User: The target is small ribosomal subunit protein bS6 from Candidatus Collierbacteria.

Target sequence: METQYELIALFPTKMNDIMAEKTLADLSKASKFKVVEVDKWGIKQLAYPIKKETKAYYLRLVIEGGDTKTLANSLKLDESLLRHLLVKSDAKVPAKKAVKVGKETK

Starting minibinder: GGVISNAELERLIERVPDRYMFRLLEIVLRRAERGEAEISERVFRKLYRRAIIVGLQPSKERARENWELLRKIRKYARQ

Structure prediction before any mutation:
């Protein structure tokens, strides 16, 4: 079955959004994932510093089909990340997720 | 109380202090399970985004706890 995962990562703000997106996408693709969705959540202040950063750039990917153990190891070793969360999606809806589905803009 | 509307939920999502985010998720889930919450996909996306942003600040573990509640809530957002 098409197993989807959601990968959320925090980057230092000195890394611009294009580089952050490329970094996360490249790590995912190296672990054989297809990137299905990219959400740029933007820069947020941190209530607690992480690696001396007081704000972070938040990026979310939806990915599928890859090797999660390889990706998890790669994420742990990548020093450009401040923090990450890799979670399995509910796979009841193929490929398209309810959160992404274009709905009424009203 | 009564049924939580999308507008009321959106206001709560924007206004609750970060430390109460997990409690908000618990309340929303309980209300949704009882048919007492109106949760559009748009409002769910706002809830999800804020809950994960807030959860990741102290730790990956807090974010995962919020994620587990969001997984359950998500099932009601598509009704």
């Amino acid at each position: 079955m098409e197993t989807q995962y959601e990968l959320i990562a925090l980057f230092p703000t000195k890394m611009n959004d294009i580089m952050a997106e490329k970094t996360l996408a490249d790590l995912s693709k190296a672990s054989k994932f297809k990137v299905v969705e990219v959400d740029k959540w933007g820069i947020k202040q941190l209530a607690y510093p992480i690696k001396k950063e007081t704000k972070a750039y938040y990026l979310r990917l939806v990915i599928e089909g890859g090797d999660t153990k390889t990706l998890a190891n790669s994420l742990k070793l990548d020093e450009s990340l401040l923090r990450h969360l890799l979670v399995k999606s509910d796979a009841k809806v193929p490929a398209k997720k309810a959160v992404k589905v274009g709905k009424e803009t009203k | 109380g009564g049924v939580i509307s999308n507008a009321e939920l959106e206001r709560l999502i924007e206004r609750v202090p970060d430390r109460y985010m997990f409690r908000l998720l618990e309340i929303v889930l309980r209300r949704a399970e009882r048919g007492e919450a109106e949760i559009s996909e748009r409002v769910f996306r706002k809830l999800y985004r804020r809950a994960i942003i807030v959860g990741l600040q102290p730790s990956k573990e807090r974010a995962r706890e919020n994620w587990e509640l969001l997984r359950k809530i998500r099932k009601y957002a598509r009704q």

All structures and outcomes here are model predictions, untested by experiment.

Is changing the binder's phenylalanine 44 to leucine, arginine 45 to phenylalanine and arginine 64 to glycine an upgrade for binding?

Reply: No, it's a large predicted downgrade, with no reliable placement on the target. Of the three, only Arg64 has a steady contact in the parent, against target Leu85. Glycine removes that side chain and may loosen helix 4, but no single change can be blamed.

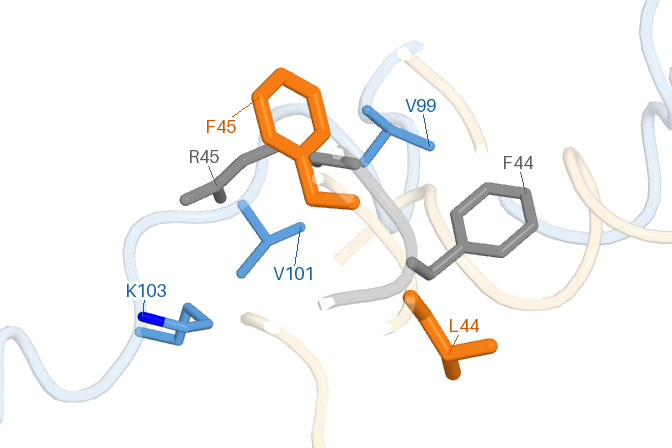
Phenylalanine 44 to leucine and arginine 45 to phenylalanine, overlaid on the parent's pose near target Val99, Val101 and Lys103, with old side chains gray, new ones orange and target residues blue. Each close-up shows one of several predicted models, with close polar atoms joined by dashes; the description keeps to bonds found in a majority of the models.

User: Verdict on tyrosine 48 to methionine, lysine 75 to asparagine and arginine 78 to glutamine?

Reply: Strongly detrimental, by prediction, and the binding mode becomes uncertain. Binder Tyr48 hydrogen-bonds to target Glu6 and Arg60 and rests against Trp41. Methionine has neither its hydroxyl nor its ring, making this the likeliest cause, since the other two positions lack steady contacts.

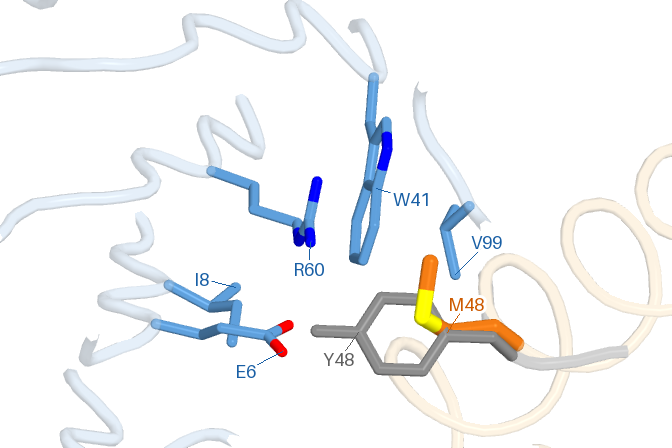
Tyrosine 48 to methionine, overlaid on the parent's pose near target Glu6, Trp41 and Arg60.

User: Determine whether binding rises after isoleucine 52 to alanine, leucine 56 to arginine and arginine 74 to glutamine.

Reply: No, predicted binding falls sharply, and no convincing complex forms. In the parent, Ile52 covers target Ile8 and Trp41, Leu56 lies against Ile8, Leu10, Tyr58 and Arg83, and Arg74 pairs with Glu6. Lost packing, a charge in a greasy patch and a broken salt bridge could each contribute.

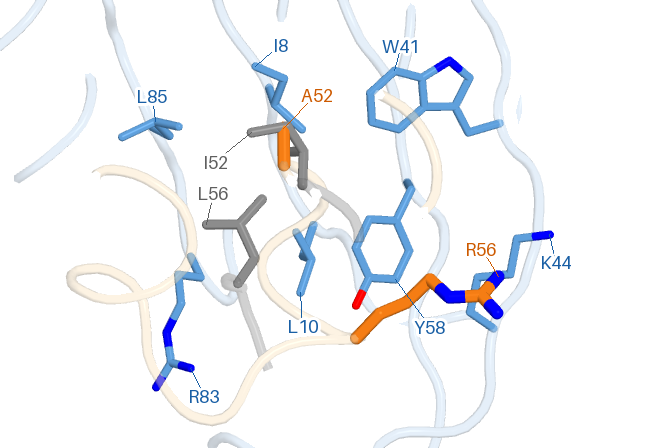
Leucine 56 to arginine and isoleucine 52 to alanine, overlaid on the parent's pose near target Ile8, Leu10 and Trp41.

User: After glutamate 41 to arginine, does the binder bind more or less avidly?

Reply: Much less avidly, the model suggests, with no dependable pose. Binder Glu41 has no steady partner on the target, so the contacts don't explain this.

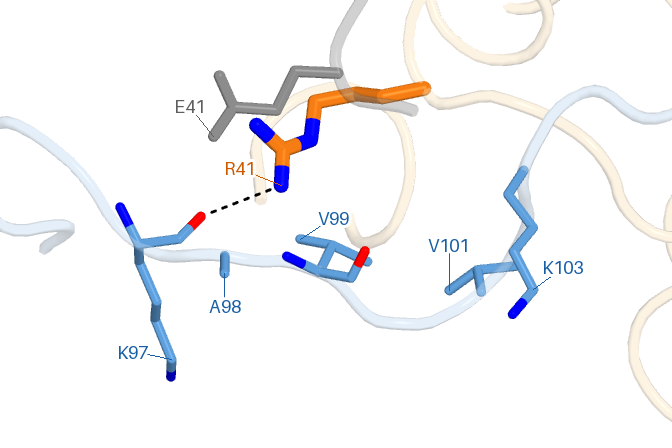
Glutamate 41 to arginine, near target Lys97, Val99 and Lys103.

User: Is leucine 56 to alanine, with proline 58 to glutamate and lysine 60 to glutamate, an upgrade over the parent?

Reply: No, it's a predicted downgrade. Ala56 still touches target Leu10 and Tyr58 but no longer reaches Ile8, probably leaving a hydrophobic gap. Glu58 lies against target Ala47 instead of Tyr48, and Glu60 gains contact with Arg83 and His84, apparently too little to compensate.

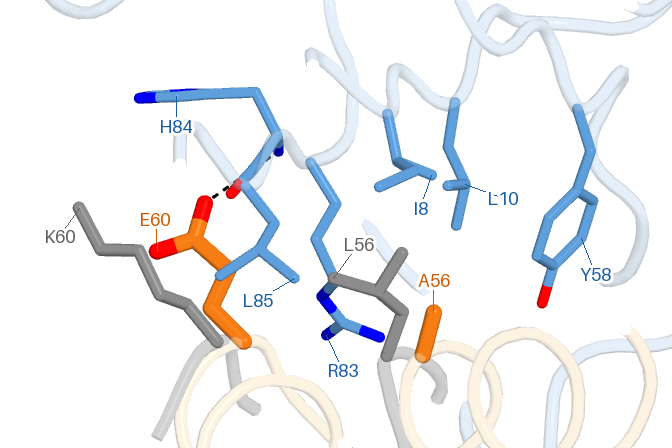
Leucine 56 to alanine and lysine 60 to glutamate, near target Ile8, Leu10, Arg83 and His84.

User: Verdict on leucine 56 to methionine?

Reply: Beneficial, in the predictions. As the pose shifts, Met56 keeps target Ile8, Leu10 and Arg83, gives up Tyr58, and adds His84 and Leu85. Its longer, flexible side chain seems to fill this patch better. This mutant becomes the parent.

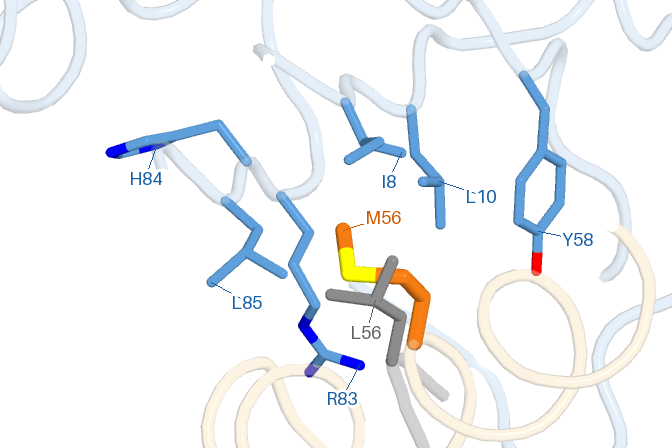
Leucine 56 to methionine, among target Ile8, Leu10, Arg83, His84 and Leu85.

User: Determine whether binding rises after alanine 7 to glutamate.

Reply: No, predicted binding stays about flat. Neither residue at this helix 1 position engages the target, and the parent stays.

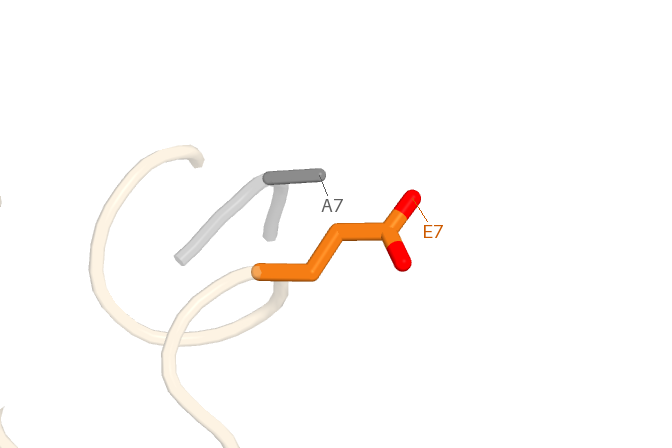
Alanine 7 to glutamate, with no target residue close enough to draw.

User: After methionine 56 to alanine, serine 59 to glycine and lysine 60 to glutamate, is binding more or less avid?

Reply: Far less avid, by prediction, with no trustworthy pose. Ser59 and Lys60 only graze the target, so the likeliest cause is losing Met56's reach from target Ile8 to Leu85, though glycine may also loosen the binder's loop.

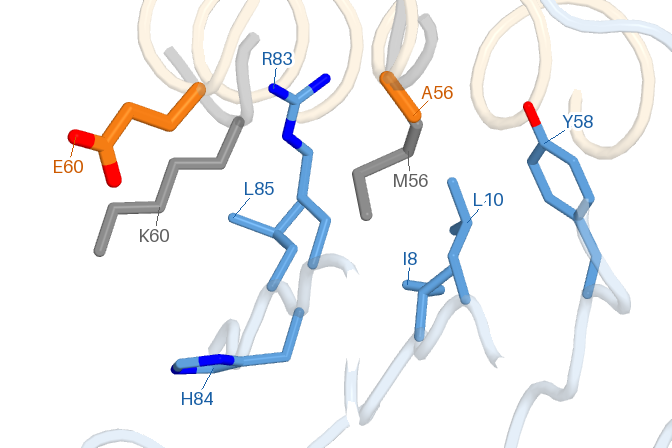
Methionine 56 to alanine and lysine 60 to glutamate, overlaid on the parent's pose near target Ile8, Leu10 and Leu85.

User: Is methionine 56 to valine an upgrade?

Reply: No, it's a steep predicted downgrade, and the binder finds no settled position. Valine is probably too short to span target Ile8, Leu10 and Leu85, and its branching next to the backbone suits a helix poorly. Being hydrophobic isn't enough here.

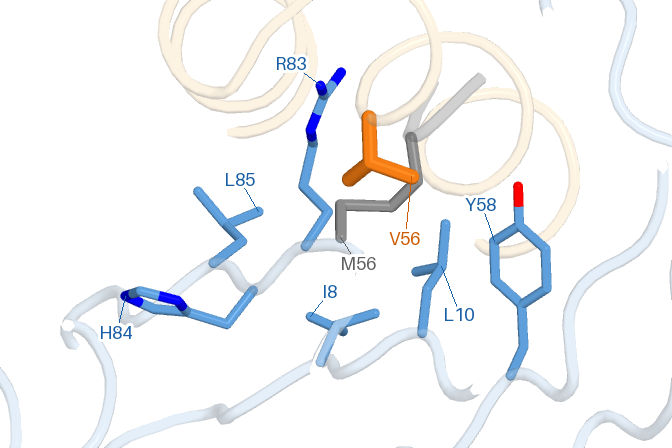
Methionine 56 to valine, near target Ile8, Leu10 and Leu85.

User: Verdict on isoleucine 52 to methionine, tryptophan 67 to lysine and arginine 74 to glutamate?

Reply: Strongly detrimental, as modelled. The pose shifts, and position 52 leaves target Ile8 and Trp41 for Leu85. Lys67 loses tryptophan's packing against Val87 and Lys88, and binder Tyr48 loses its bond to target Arg60. Position 74 has no steady contact in either design. Several anchors appear to slip together.

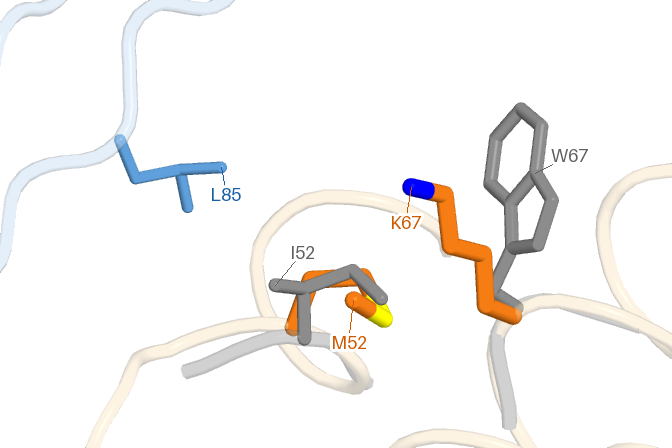
Tryptophan 67 to lysine and isoleucine 52 to methionine, with the parent overlaid on the new pose near target Leu85.

User: Determine whether binding rises after arginine 74 to lysine.

Reply: No, it's predicted to stay about level, although the pose shifts. The positive charge remains, and neither Arg74 in this parent nor Lys74 holds a steady contact. Arginine stays.

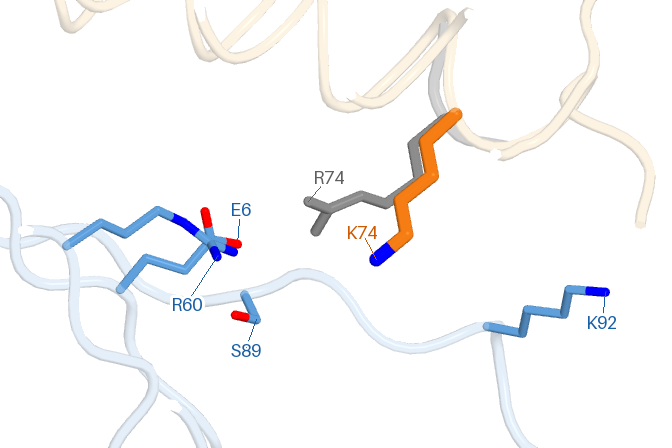
Arginine 74 to lysine, near target Glu6 and Arg60.

User: After glutamate 33 to threonine, isoleucine 53 to arginine and lysine 60 to histidine, is binding more or less avid?

Reply: Less avid, the predictions suggest. Arg53 keeps target Lys44 and Tyr58 but loses isoleucine's contact with Trp41, and its charge may sit poorly beside Lys44. The pose shifts, breaking hydrogen bonds from binder Tyr48 to target Arg60 and binder Gln57 to target Gln45. Thr33 and His60 make no steady contacts.

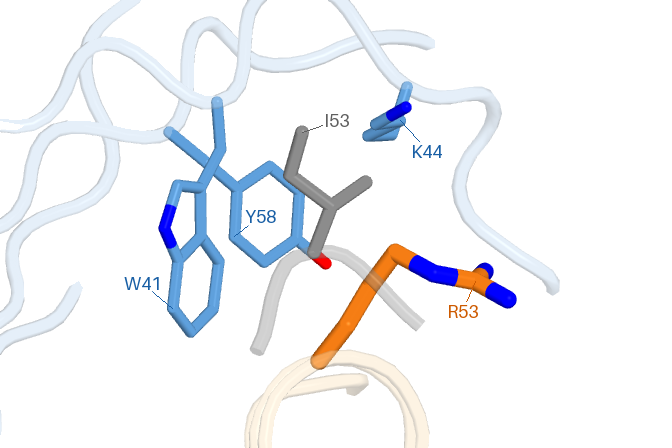
Isoleucine 53 to arginine, near target Trp41, Lys44 and Tyr58.

User: Is arginine 34 to tryptophan, with glutamate 36 to alanine and methionine 56 to leucine, an upgrade?

Reply: No, it's a computed downgrade. Leu56 regains target Tyr58 but gives up His84 and Leu85 as the pose shifts. Positions 34 and 36 stay off the interface, so the result fits the earlier preference for methionine.

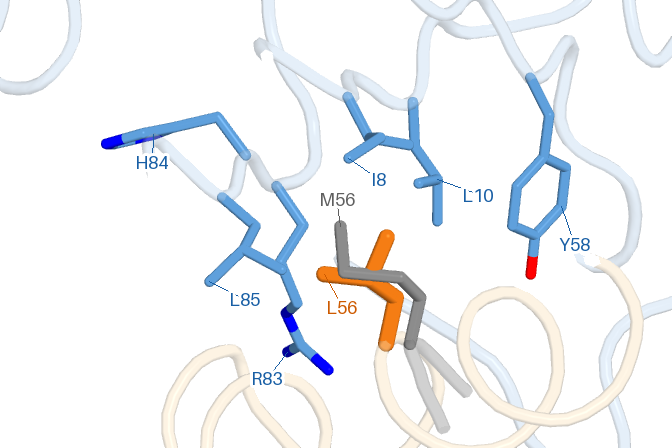
Methionine 56 to leucine, near target Tyr58, His84 and Leu85.

User: Verdict on glutamine 57 to glycine, proline 58 to glutamate and lysine 60 to glutamate?

Reply: Beneficial, as predicted by the model. Gln57's side chain bonds to the target backbone at Gln45 and Ala47, whereas Gly57 uses its own backbone to bond to Ala47 and Tyr58. The pose shifts, and Met56 adds target Tyr58. Glu58 makes only glancing contact, while Glu60 settles against target Arg83, whose charge should suit it better than lysine. Credit can't be divided, and all three changes enter the parent.

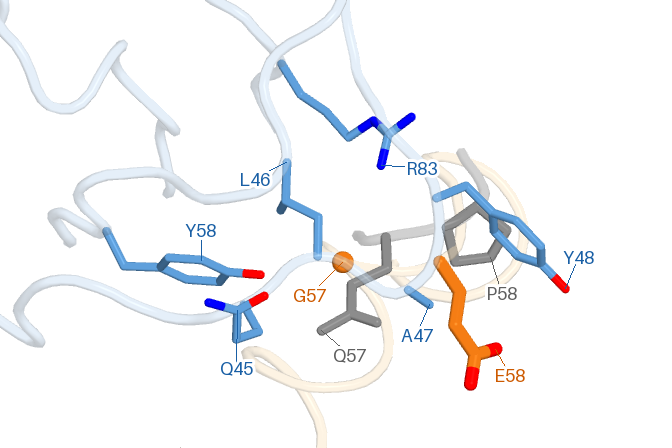
Glutamine 57 to glycine and proline 58 to glutamate, near target Gln45, Ala47, Tyr58 and Arg83.

User: Determine whether binding rises after glutamate 41 to lysine, arginine 45 to tyrosine and isoleucine 52 to leucine.

Reply: Yes, predicted binding rises. Tyr45 trades arginine's salt bridge with target Glu37 for hydrogen bonds to Asp39 and Trp41, and its ring rests on Trp41. Leu52 keeps target Ile8 and Trp41, and Lys41 has no steady partner. Binder Arg64 loses target Leu85, and Arg71 loses its salt bridge to Asp90. Tyrosine is a plausible source of the gain, but it isn't tested alone. All three carry forward.

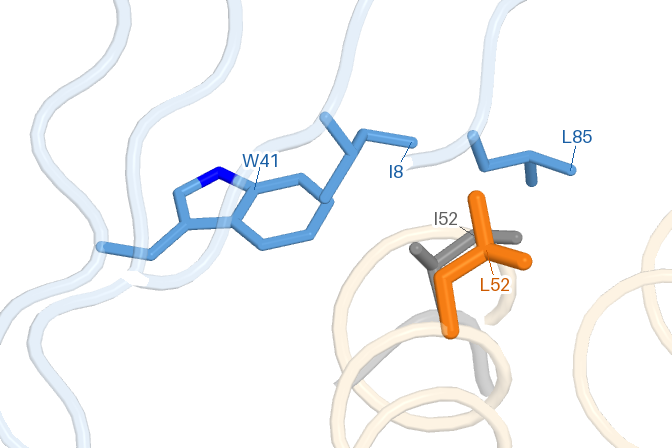
Isoleucine 52 to leucine, near target Ile8, Trp41 and Leu85.

User: After isoleucine 53 to lysine, tryptophan 67 to phenylalanine and lysine 75 to leucine, is binding more or less avid?

Reply: Less avid, by prediction, despite added contacts. Lys53 keeps isoleucine's partners and bonds to the backbone of target Trp41, and binder Asp18 pairs with target Lys44. Phe67 still meets target Val87, while Leu75 loses a faint touch on Asp90. The contacts give no clear cause, though a positive charge beside Lys44 may again be costly.

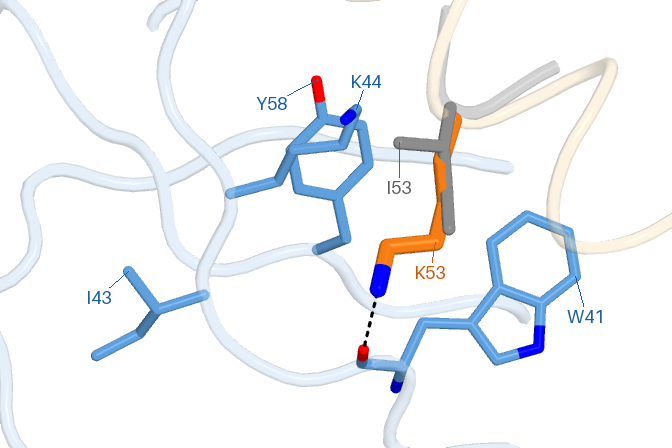
Isoleucine 53 to lysine, near target Trp41, Lys44 and Tyr58.

User: Is leucine 52 to methionine, with glutamate 58 to valine and arginine 71 to lysine, an upgrade?

Reply: No, it's a large predicted downgrade. Met52 retains target Ile8 and Trp41, Val58 gains a backbone bond to Arg83, and position 71 still only brushes Asp90. Binder Tyr45 stops packing against target Trp41, which may matter but hardly explains so large a drop.

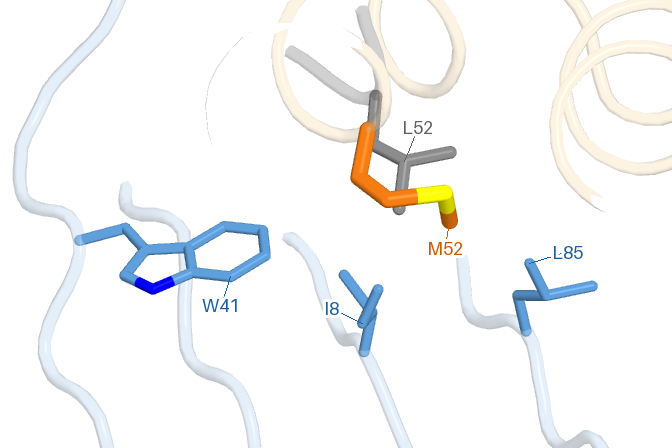
Leucine 52 to methionine, near target Ile8, Trp41 and Leu85.

User: Verdict on arginine 49 to valine?

Reply: Strongly detrimental, in the model. Valine still touches target Trp41 and removes a positive charge near Lys44, yet binder Tyr45 loses both its packing and its hydrogen bond with Trp41. Arginine's long side chain may help hold that arrangement together.

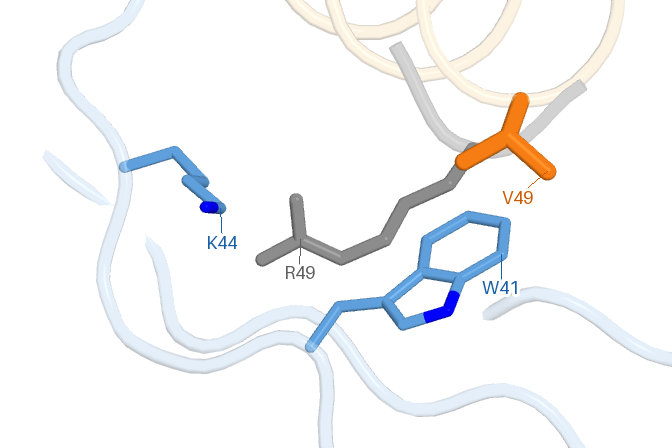
Arginine 49 to valine, near target Trp41 and Lys44.

User: Determine whether binding rises after serine 59 to histidine.

Reply: No, predicted binding is about unchanged. Either loop residue only skims target Arg83, and although binder Arg64 regains target Leu85, the parent stays.

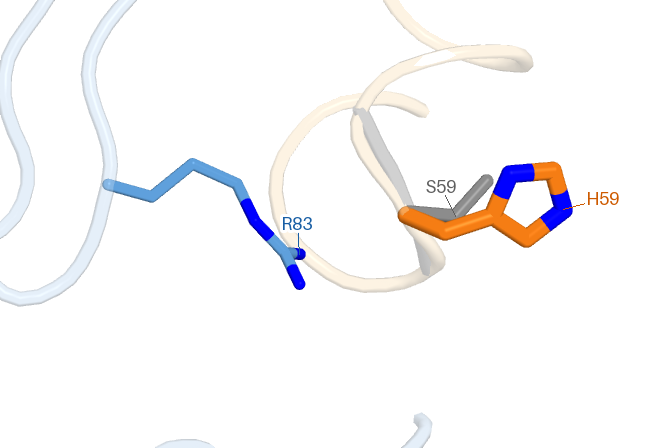
Serine 59 to histidine, beside target Arg83.

User: Which design is best overall, and what does this target want?

Reply: The best carries Lys41, Tyr45, Leu52, Met56, Gly57, Glu58 and Glu60. It is predicted to bind far better than the start, with a confidently modelled interface.

Final sequence: GGVISNAELERLIERVPDRYMFRLLEIVLRRAERGEAEISKRVFYKLYRRALIVGMGESEERARENWELLRKIRKYARQ

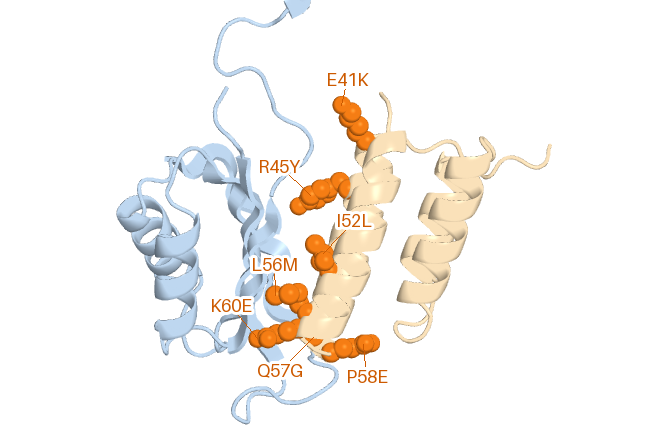
The final complex, with the target pale blue, the binder pale orange and side chains that differ from the start as orange spheres.

The predictions favor an interface carried by binder helix 3 against the target's strands. Position 56 wants a long, flexible hydrophobic side chain, with methionine spanning target Ile8, Leu10, Tyr58 and Arg83 to Leu85. Branched hydrophobics at 52 and 53, Arg49 and both tyrosines surround target Trp41, with Tyr45 also bonding to target Asp39 and Tyr48 to Glu6 and Arg60. At the edges, the favored design has Gly57 bonding to target Ala47, Glu60 against Arg83, Trp67 on Val87 and Arg74 paired with Glu6.

The clearest changes to avoid, each predicted to hurt on its own, are valine at 49 or 56 and arginine at 41. Mutants with several changes also caution, less firmly, against alanine or arginine at 56, alanine or methionine at 52, a positive charge at 53, and replacing Tyr48 or Trp67.